# Residue choices at the interface with a HEAT repeat domain-containing protein

The target is a HEAT repeat domain-containing protein from unclassified Deltaproteobacteria.

Target sequence: MGQAEVQAFETSLIRDEERAVELAQRLTPEELFPLLTKYAKPVHPFGTRERVLGCLSQSEDERAVELLVTFLTPLATNDELRAQAAAVLADRNCGPVADELFDIIGRDVHRLLQLAPTLIGLSRAGGSRCRATLEGLRADLATLNAMTDAALEELEVIA

Starting binder, a minibinder of 63 residues: MREKTRKSYEKAAEDAMLGVYLYMGGTEEEFAKLSPEEKREVLKFSPPARFLYDFIQKRLDAS

Predicted structure:
Amino acid sequence: MGQAEVQAFETSLIRDEERAVELAQRLTPEELFPLLTKYAKPVHPFGTRERVLGCLSQSEDERAVELLVTFLTPLATNDELRAQAAAVLADRNCGPVADELFDIIGRDVHRLLQLAPTLIGLSRAGGSRCRATLEGLRADLATLNAMTDAALEELEVIA
Amino acid sequence: MREKTRKSYEKAAEDAMLGVYLYMGGTEEEFAKLSPEEKREVLKFSPPARFLYDFIQKRLDAS
Repeated sequence: MGQAEVQAFETSLIRDEERAVELAQRLTPEELFPLLTKYAKPVHPFGTRERVLGCLSQSEDERAVELLVTFLTPLATNDELRAQAAAVLADRNCGPVADELFDIIGRDVHRLLQLAPTLIGLSRAGGSRCRATLEGLRADLATLNAMTDAALEELEVIA
Repeated sequence: MREKTRKSYEKAAEDAMLGVYLYMGGTEEEFAKLSPEEKREVLKFSPPARFLYDFIQKRLDAS
């Protein structure tokens, strides 16, 4: 009965099949989230984790937000999946996970500030590669500053 | 969406494309001469920048 649909869904996560998101919609949250939690873990292949992310992007359940945050850890998740998870979270009410998000962002910012003196060390190396790296970094920092400005401005509208 | 917020998002999208171009060894002067289509093609080389860009466009379109 429902066990056959649960097994079909689990199989779709493991195999490279396009049906995982569709099959997920046939399951109750109580059937769905134990499997999404299981297969979100970093030990699983990129394709399986990508399909889990696809299912999470379509779920309105509060558990989806909590699980999406687990994809943001930089050591456990490649850059593509992390960026995709961040984009999905941007459309959600992140209040339930705000402390976790503040912690993740704060750790990344703190680590960058610790490395700031090495930017001067890079300038001593010279050459076109060092220039490209420093100019690219400056553009990335400008991007983050602009996104922060947008976020602060959206807060003004809400308030 | 307020005009200043729209400008902030537009700047973030432009800088995301520029950052990828610069990391690839290009120059800001070269980037400025690219067409809008050519700028967007730069994002193929950075999935994180591509996802950020797509989010920004979605936000701008929803306003």

Every structure and every binding effect described here is a computational prediction, and no experimental measurement stands behind any of them.

## The end of helix 4, helix 3 and the middle of helix 1

The first round changes arginine 59 to proline, near the end of the binder's helix 4. The mutation is predicted to impair binding, so the starting design remains the current lead. Neither version has a reliably modelled position on the target, so no contacts can explain the result. Proline fits poorly inside a helix and also removes arginine's positive charge; either could plausibly contribute.

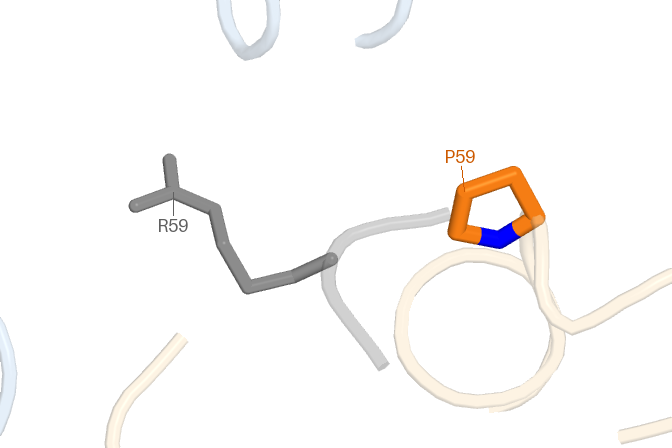
Arginine 59 to proline, with the old side chain in gray and the new one in orange, the old binder laid onto the new pose, and no target residue (these would be blue) close enough to be drawn. Only one of the repeated predictions is pictured each time, with dashes for its possible hydrogen bonds; the description keeps to bonds found in a majority of the models.

The next mutation is valine 42 to isoleucine, in helix 3 of the binder. Predicted affinity is essentially unchanged, and the starting design stays in place. The binder's position is still uncertain, so there are no contacts to compare. The two side chains are both apolar and differ little in size, which probably makes this a mild substitution.

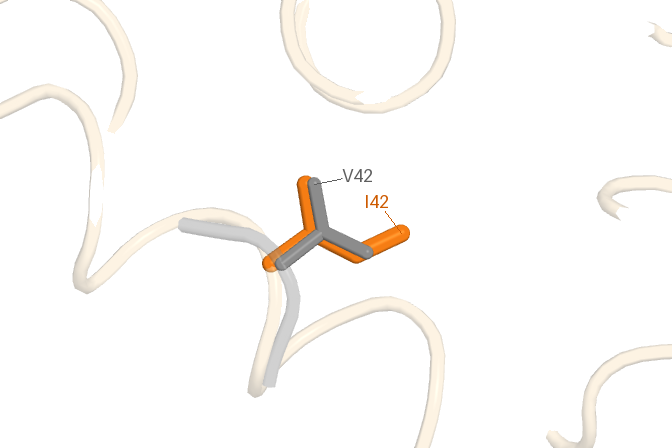
Valine 42 to isoleucine, with no target residue close enough to be drawn.

In helix 1, glycine 19 is changed to tyrosine. The variant is a poorer predicted binder than the starting design and is set aside. Again, neither model gives a trustworthy interface. Tyrosine puts a bulky ring where glycine has no side chain at all, so crowding is a possible cause, but the contacts cannot confirm it.

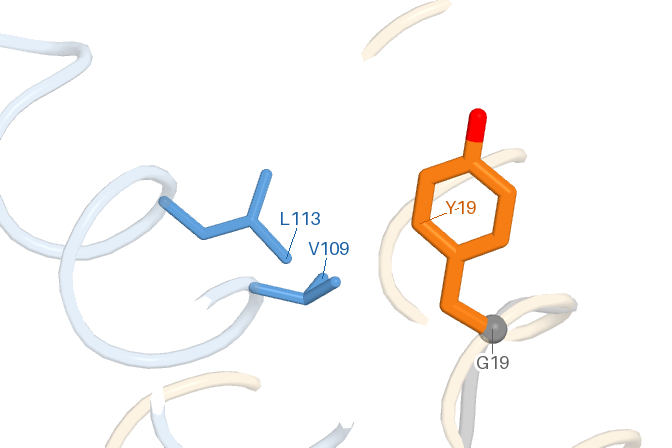
Glycine 19 to tyrosine, the old binder laid onto the new pose, with target residues Val109 and Leu113.

## The middle and end of helix 1

This round changes tyrosine 23 to histidine, close to the end of helix 1. The mutation is predicted to improve binding, and it becomes the current lead. The binder now has a reliably modelled position, which the version with Tyr23 lacks. In it, His23 lies against the target's Gly136 and hydrogen-bonds to the target's Asp140. A polar ring that can pair with an acidic residue seems to suit this spot, although the old contacts are unknown.

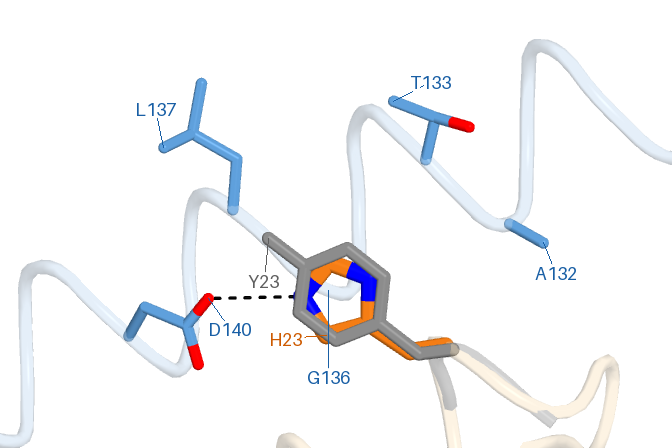
Tyrosine 23 to histidine, with target residues Ala132, Thr133, Gly136, Leu137 and Asp140.

One position earlier, leucine 22 is changed to tyrosine. Predicted affinity is about the same, and Leu22 is kept. Leu22 sits against Glu135 and Gly136 of the target. Tyr22 keeps both neighbors and reaches Ala139 as well, but the binder's Leu18 loses its own contact with Ala139. The likely reading is an exchange: the larger ring takes over a surface that was already covered.

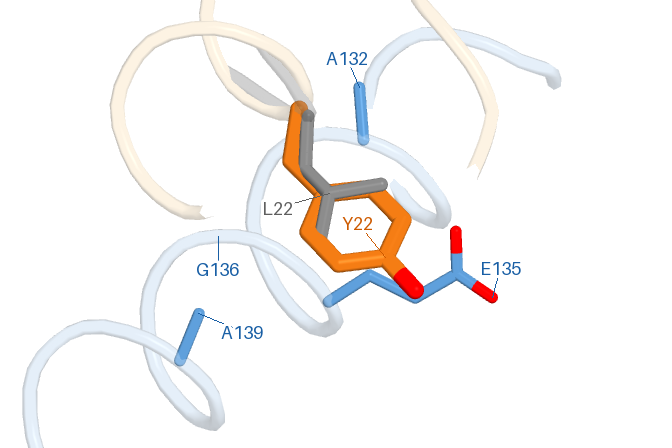
Leucine 22 to tyrosine, with target residues Ala132, Glu135, Gly136 and Ala139.

Further back along helix 1, aspartate 15 is changed to phenylalanine. This is a better predicted binder and becomes the current lead, now carrying Phe15 alongside His23. Asp15 touches the target's Thr143 and hydrogen-bonds to it through its backbone. Phe15 gives up that hydrogen bond but covers both Ala142 and Thr143, while the binder's Lys11 loses contact with Ala146. A large apolar ring probably suits the surface around Ala142 better than a small charged group does.

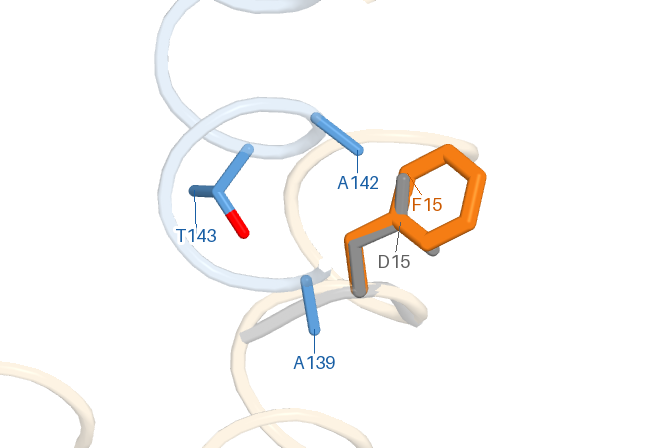
Aspartate 15 to phenylalanine, with target residues Ala139, Ala142 and Thr143.

## Helix 4 and the facing stretch of helix 1

The mutation here is alanine 49 to histidine, at the start of helix 4. Predicted affinity is higher, and His49 joins His23 and Phe15 in the current lead. Ala49 has no lasting contact with the target, whereas His49 hydrogen-bonds to Asp140, the acidic residue that His23 also uses. Nearby, Phe51 gains Asp79 and Phe55 gains Ala87, while Leu18, Pro47 and Pro48 lose contacts with Ala139, Glu80 and Ala83. The new polar link to Asp140 may account for part of the gain, with the shifts around it contributing too.

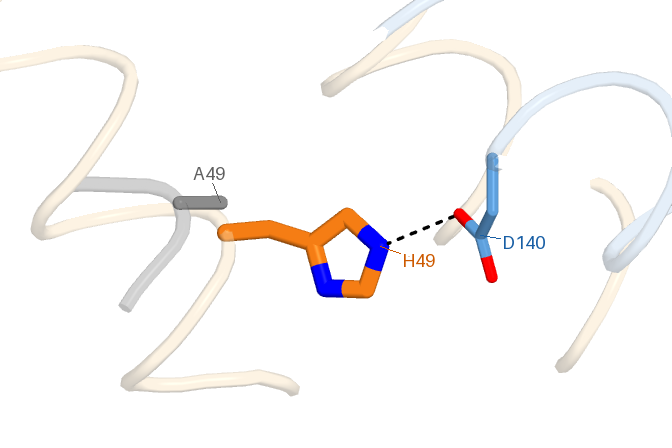
Alanine 49 to histidine, with target residue Asp140.

Leucine 22 is revisited, this time as arginine. The mutation is predicted to impair binding and is not kept. Arg22 still touches Glu135 and forms a salt bridge with it, but it loses the contact with Gly136 that Leu22 makes. Phe15 also gains a backbone hydrogen bond to Thr143. Despite these additions the prediction falls, which suggests that the charge pairing does not repay the lost apolar contact.

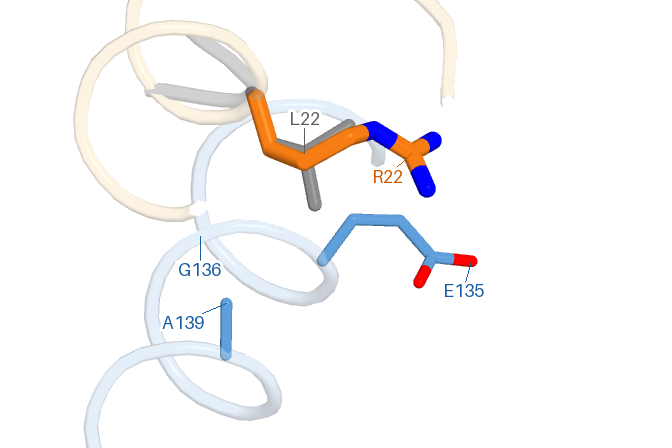
Leucine 22 to arginine, with target residues Glu135, Gly136 and Ala139.

Histidine 23 is changed to arginine next. There is no clear change in predicted binding, so the current lead keeps His23. Both side chains rest on Gly136 and both engage Asp140, histidine by a hydrogen bond and arginine by a salt bridge. Either basic side chain appears able to satisfy this acidic residue.

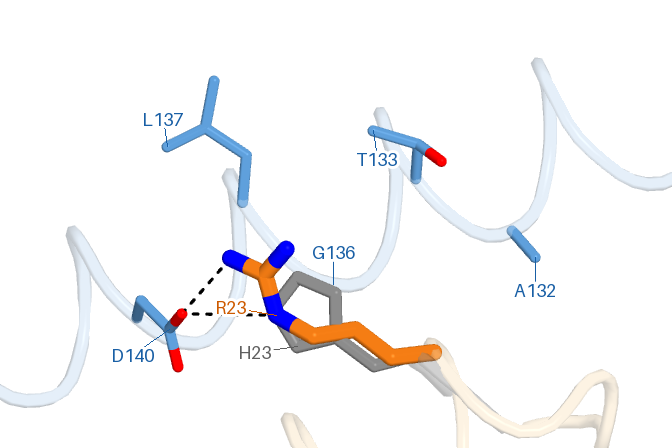
Histidine 23 to arginine, with target residues Ala132, Thr133, Gly136, Leu137 and Asp140.

Phenylalanine 15 is then changed to valine. The result is a much poorer predicted binder, and Phe15 stays. Val15 keeps no lasting contact with the target, so the cover over Ala142 and Thr143 disappears. The whole binder also moves, and Thr5 and Phe51 lose contacts with Glu153 and Asp79. Valine is apolar but small, so it probably cannot fill the space that the phenylalanine ring occupies.

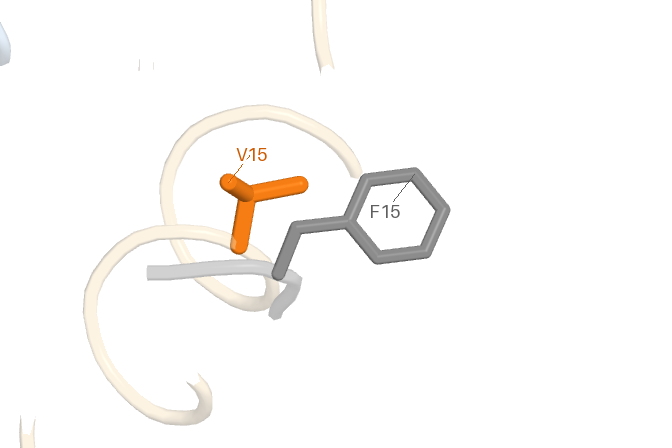
Phenylalanine 15 to valine, the old binder laid onto the new pose, with no target residue close enough to be drawn.

## The loop after helix 1 and the two long helices

In the loop that follows helix 1, glycine 25 is changed to valine. Binding is predicted to be severely impaired, and the mutation is dropped. Gly25 only grazes the target's Ala132, so lost contact there hardly explains so large an effect. With Val25 the binder no longer has a dependable position. Adding a side chain may crowd the loop or restrict its backbone.

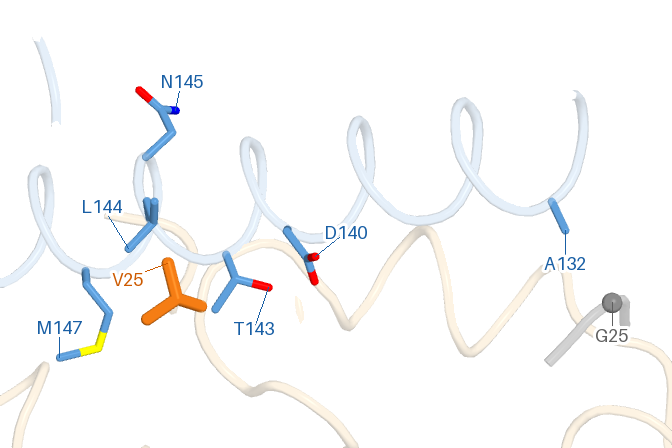
Glycine 25 to valine, the variant laid onto the earlier design's pose, with target residues Ala132, Asp140, Thr143, Leu144, Asn145 and Met147.

Phenylalanine 51, in helix 4, becomes tyrosine. The two versions are predicted to bind about equally well, and Phe51 is retained. Phe51 lies against Asp79, Glu80 and Ala83. Tyr51 keeps Glu80 and Ala83 and adds a hydrogen bond to Glu80, but it leaves Asp79, and Thr5 loses its hydrogen bond to Glu153. The aromatic ring is preserved, and the gains and losses may roughly cancel.

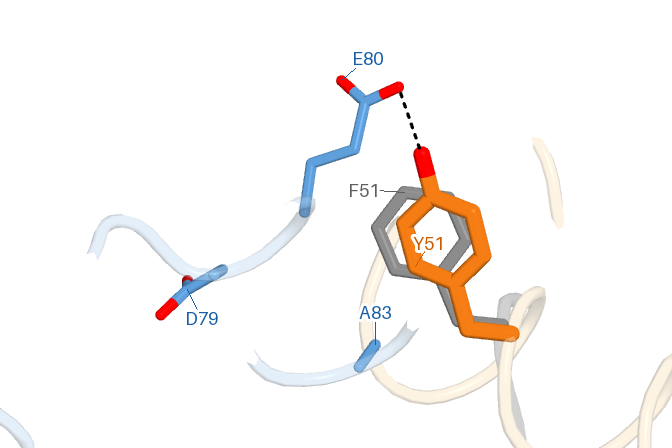
Phenylalanine 51 to tyrosine, with target residues Asp79, Glu80 and Ala83.

The mutation in this round is alanine 12 to aspartate, in the first half of helix 1. Predicted affinity is far lower, and Ala12 remains. In the current lead this small side chain sits against the target's Met147. The Asp12 variant has no reliable placement, so its contacts cannot be read. A larger, charged group is probably a poor match for a site where alanine meets methionine.

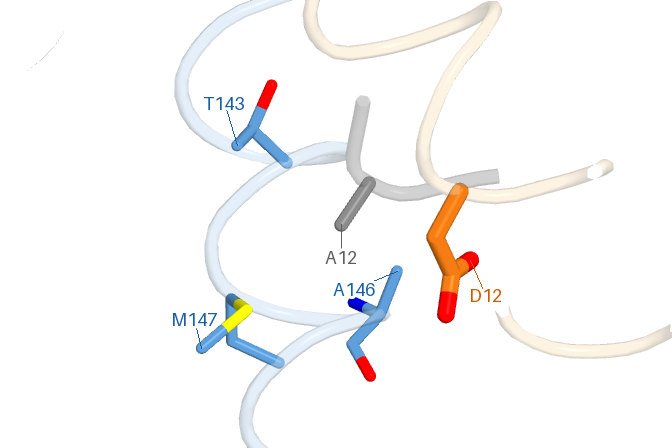
Alanine 12 to aspartate, the variant laid onto the earlier design's pose, with target residues Thr143, Ala146 and Met147.

Near the start of helix 1, lysine 4 is changed to arginine. The prediction shows no meaningful difference, and Lys4 is kept. Both residues rest against Glu153; lysine forms its salt bridge with Glu156, arginine with Glu153. The positive charge is conserved, and this acidic patch seems to accept it in either form.

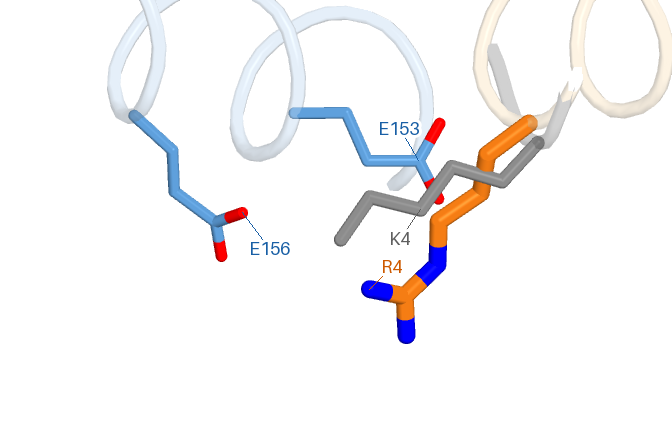
Lysine 4 to arginine, with target residues Glu153 and Glu156.

## Helix 4, the loop and the first half of helix 1

Leucine 52, in helix 4, is changed to glutamine. This variant is a far poorer predicted binder and is rejected. Leu52 sits against Met147, while Gln52 loses that contact and only brushes Thr143. The neighbors rearrange: Phe51 trades Asp79 and Glu80 for Gln84, Phe55 loses Ala87, and Pro47 and Pro48 gain Glu80 and Ala83. A polar side chain is likely a weak substitute for leucine against methionine, and the disturbed aromatic contacts may add to the loss.

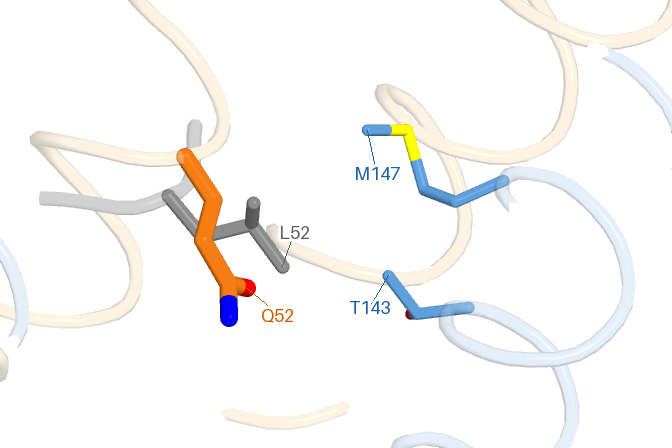
Leucine 52 to glutamine, with target residues Thr143 and Met147.

Arginine 59 comes up again, now changed to leucine. Binding is predicted to suffer badly, and arginine is kept. In the current lead, Arg59 forms salt bridges with the target's Asp91 and Glu154. Leu59 cannot form them, and the binder loses its dependable position. Loss of the positive charge is the likely reason, and it is compatible with the poorer prediction for proline here, although that comparison had no reliable interface.

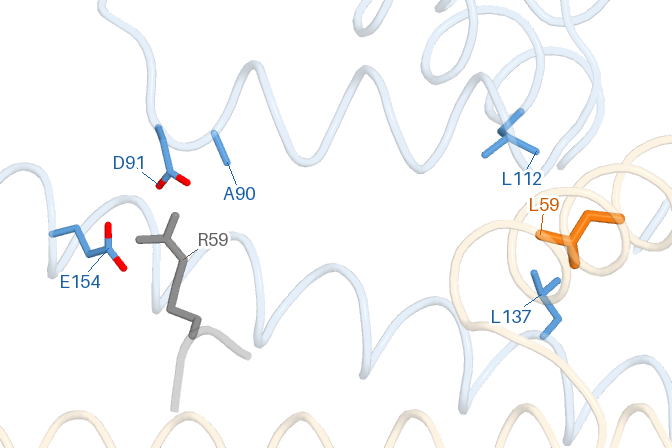
Arginine 59 to leucine, the variant laid onto the earlier design's pose, with target residues Ala90, Asp91, Leu112, Leu137 and Glu154.

Glycine 25 is tested as asparagine. The variant is predicted to bind much less well, so the glycine stays. Its light touch on Ala132 again says little about the cause, and the Asn25 model offers no reliable contacts. Since valine and asparagine differ in polarity yet both fare badly, the presence of any side chain may be the problem.

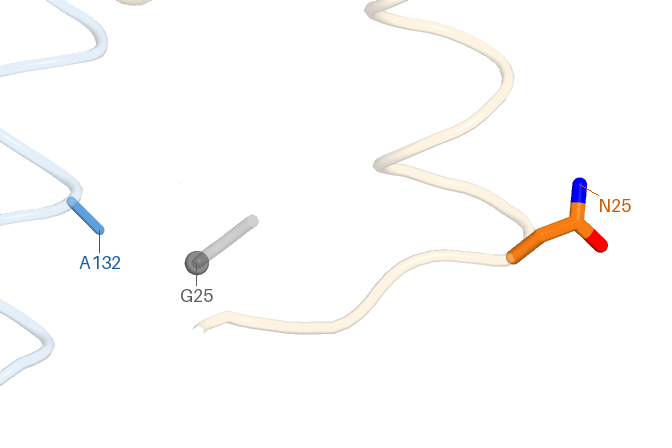
Glycine 25 to asparagine, the variant laid onto the earlier design's pose, with target residue Ala132.

Alanine 12 is changed to histidine. Predicted affinity drops sharply, and the current lead is unchanged. The contact between Ala12 and Met147 has no readable replacement, because the His12 variant lacks a reliable position. Histidine, like aspartate, is larger and more polar than alanine, and either property could be unwelcome here.

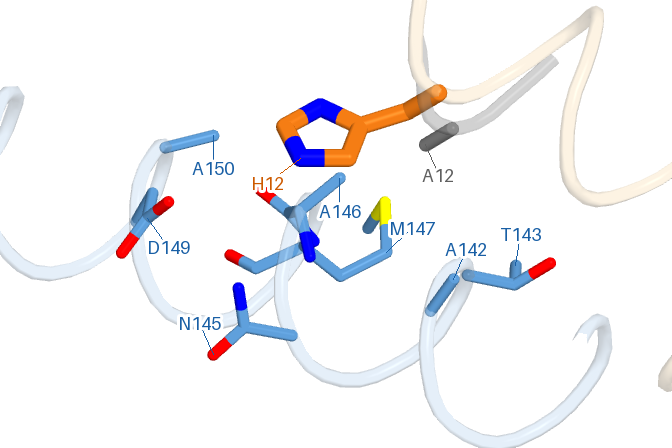
Alanine 12 to histidine, the variant laid onto the earlier design's pose, with target residues Ala142, Thr143, Asn145, Ala146, Met147, Asp149 and Ala150.

## The complete interface

The best design overall carries tyrosine 23 to histidine, aspartate 15 to phenylalanine and alanine 49 to histidine. It is a far better predicted binder than the starting design, and its modelled position on the target is reliable.

Final binder sequence: MREKTRKSYEKAAEFAMLGVYLHMGGTEEEFAKLSPEEKREVLKFSPPHRFLYDFIQKRLDAS

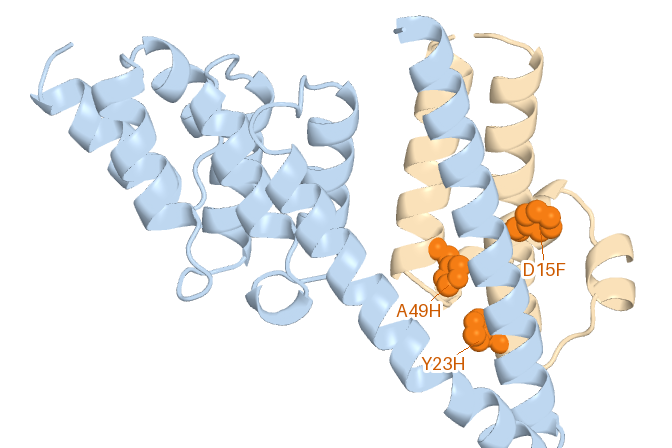
The whole final complex, with the target in pale blue, the binder in pale orange, and the side chains that differ from the start shown as orange spheres.

## What this target wants from a binder

The predictions favor a binder that lays helices 1 and 4 across the target, with apolar side chains at the center and basic ones facing the acidic residues. Met147 is the main apolar meeting point: Tyr9, Ala12, Leu52, Phe55 and Ile56 all touch it. Position 12 favors a small alanine over aspartate or histidine, and position 52 favors leucine over glutamine. Position 15 favors a large aromatic ring over Ala142 and Thr143; both aspartate and the smaller valine do less well.

Asp140 favors a polar partner. Histidine at 49 improves on alanine, and at 23 histidine and arginine are predicted to be equivalent. At the other acidic sites, a positive charge at position 4 meets Glu153 or Glu156, and arginine at 59 joins Asp91 and Glu154. Charge is not a universal remedy, however: at position 22, beside Glu135 and Gly136, leucine or tyrosine is favored over arginine. Position 51 accepts either phenylalanine or tyrosine next to Asp79, Glu80 and Ala83.

Glycine is favored at position 25, even though it scarcely meets the target. It also looks preferable to tyrosine at 19, but that test lacked a reliable interface. Arg2, Ser8, Tyr9, Phe55 and Ile56 contribute contacts in the final model but were never varied, so their importance remains open. The predictions therefore advise against polar replacements at the Met147 contacts tested, a small side chain at 15, loss of charge at 59, and any added side chain at 25.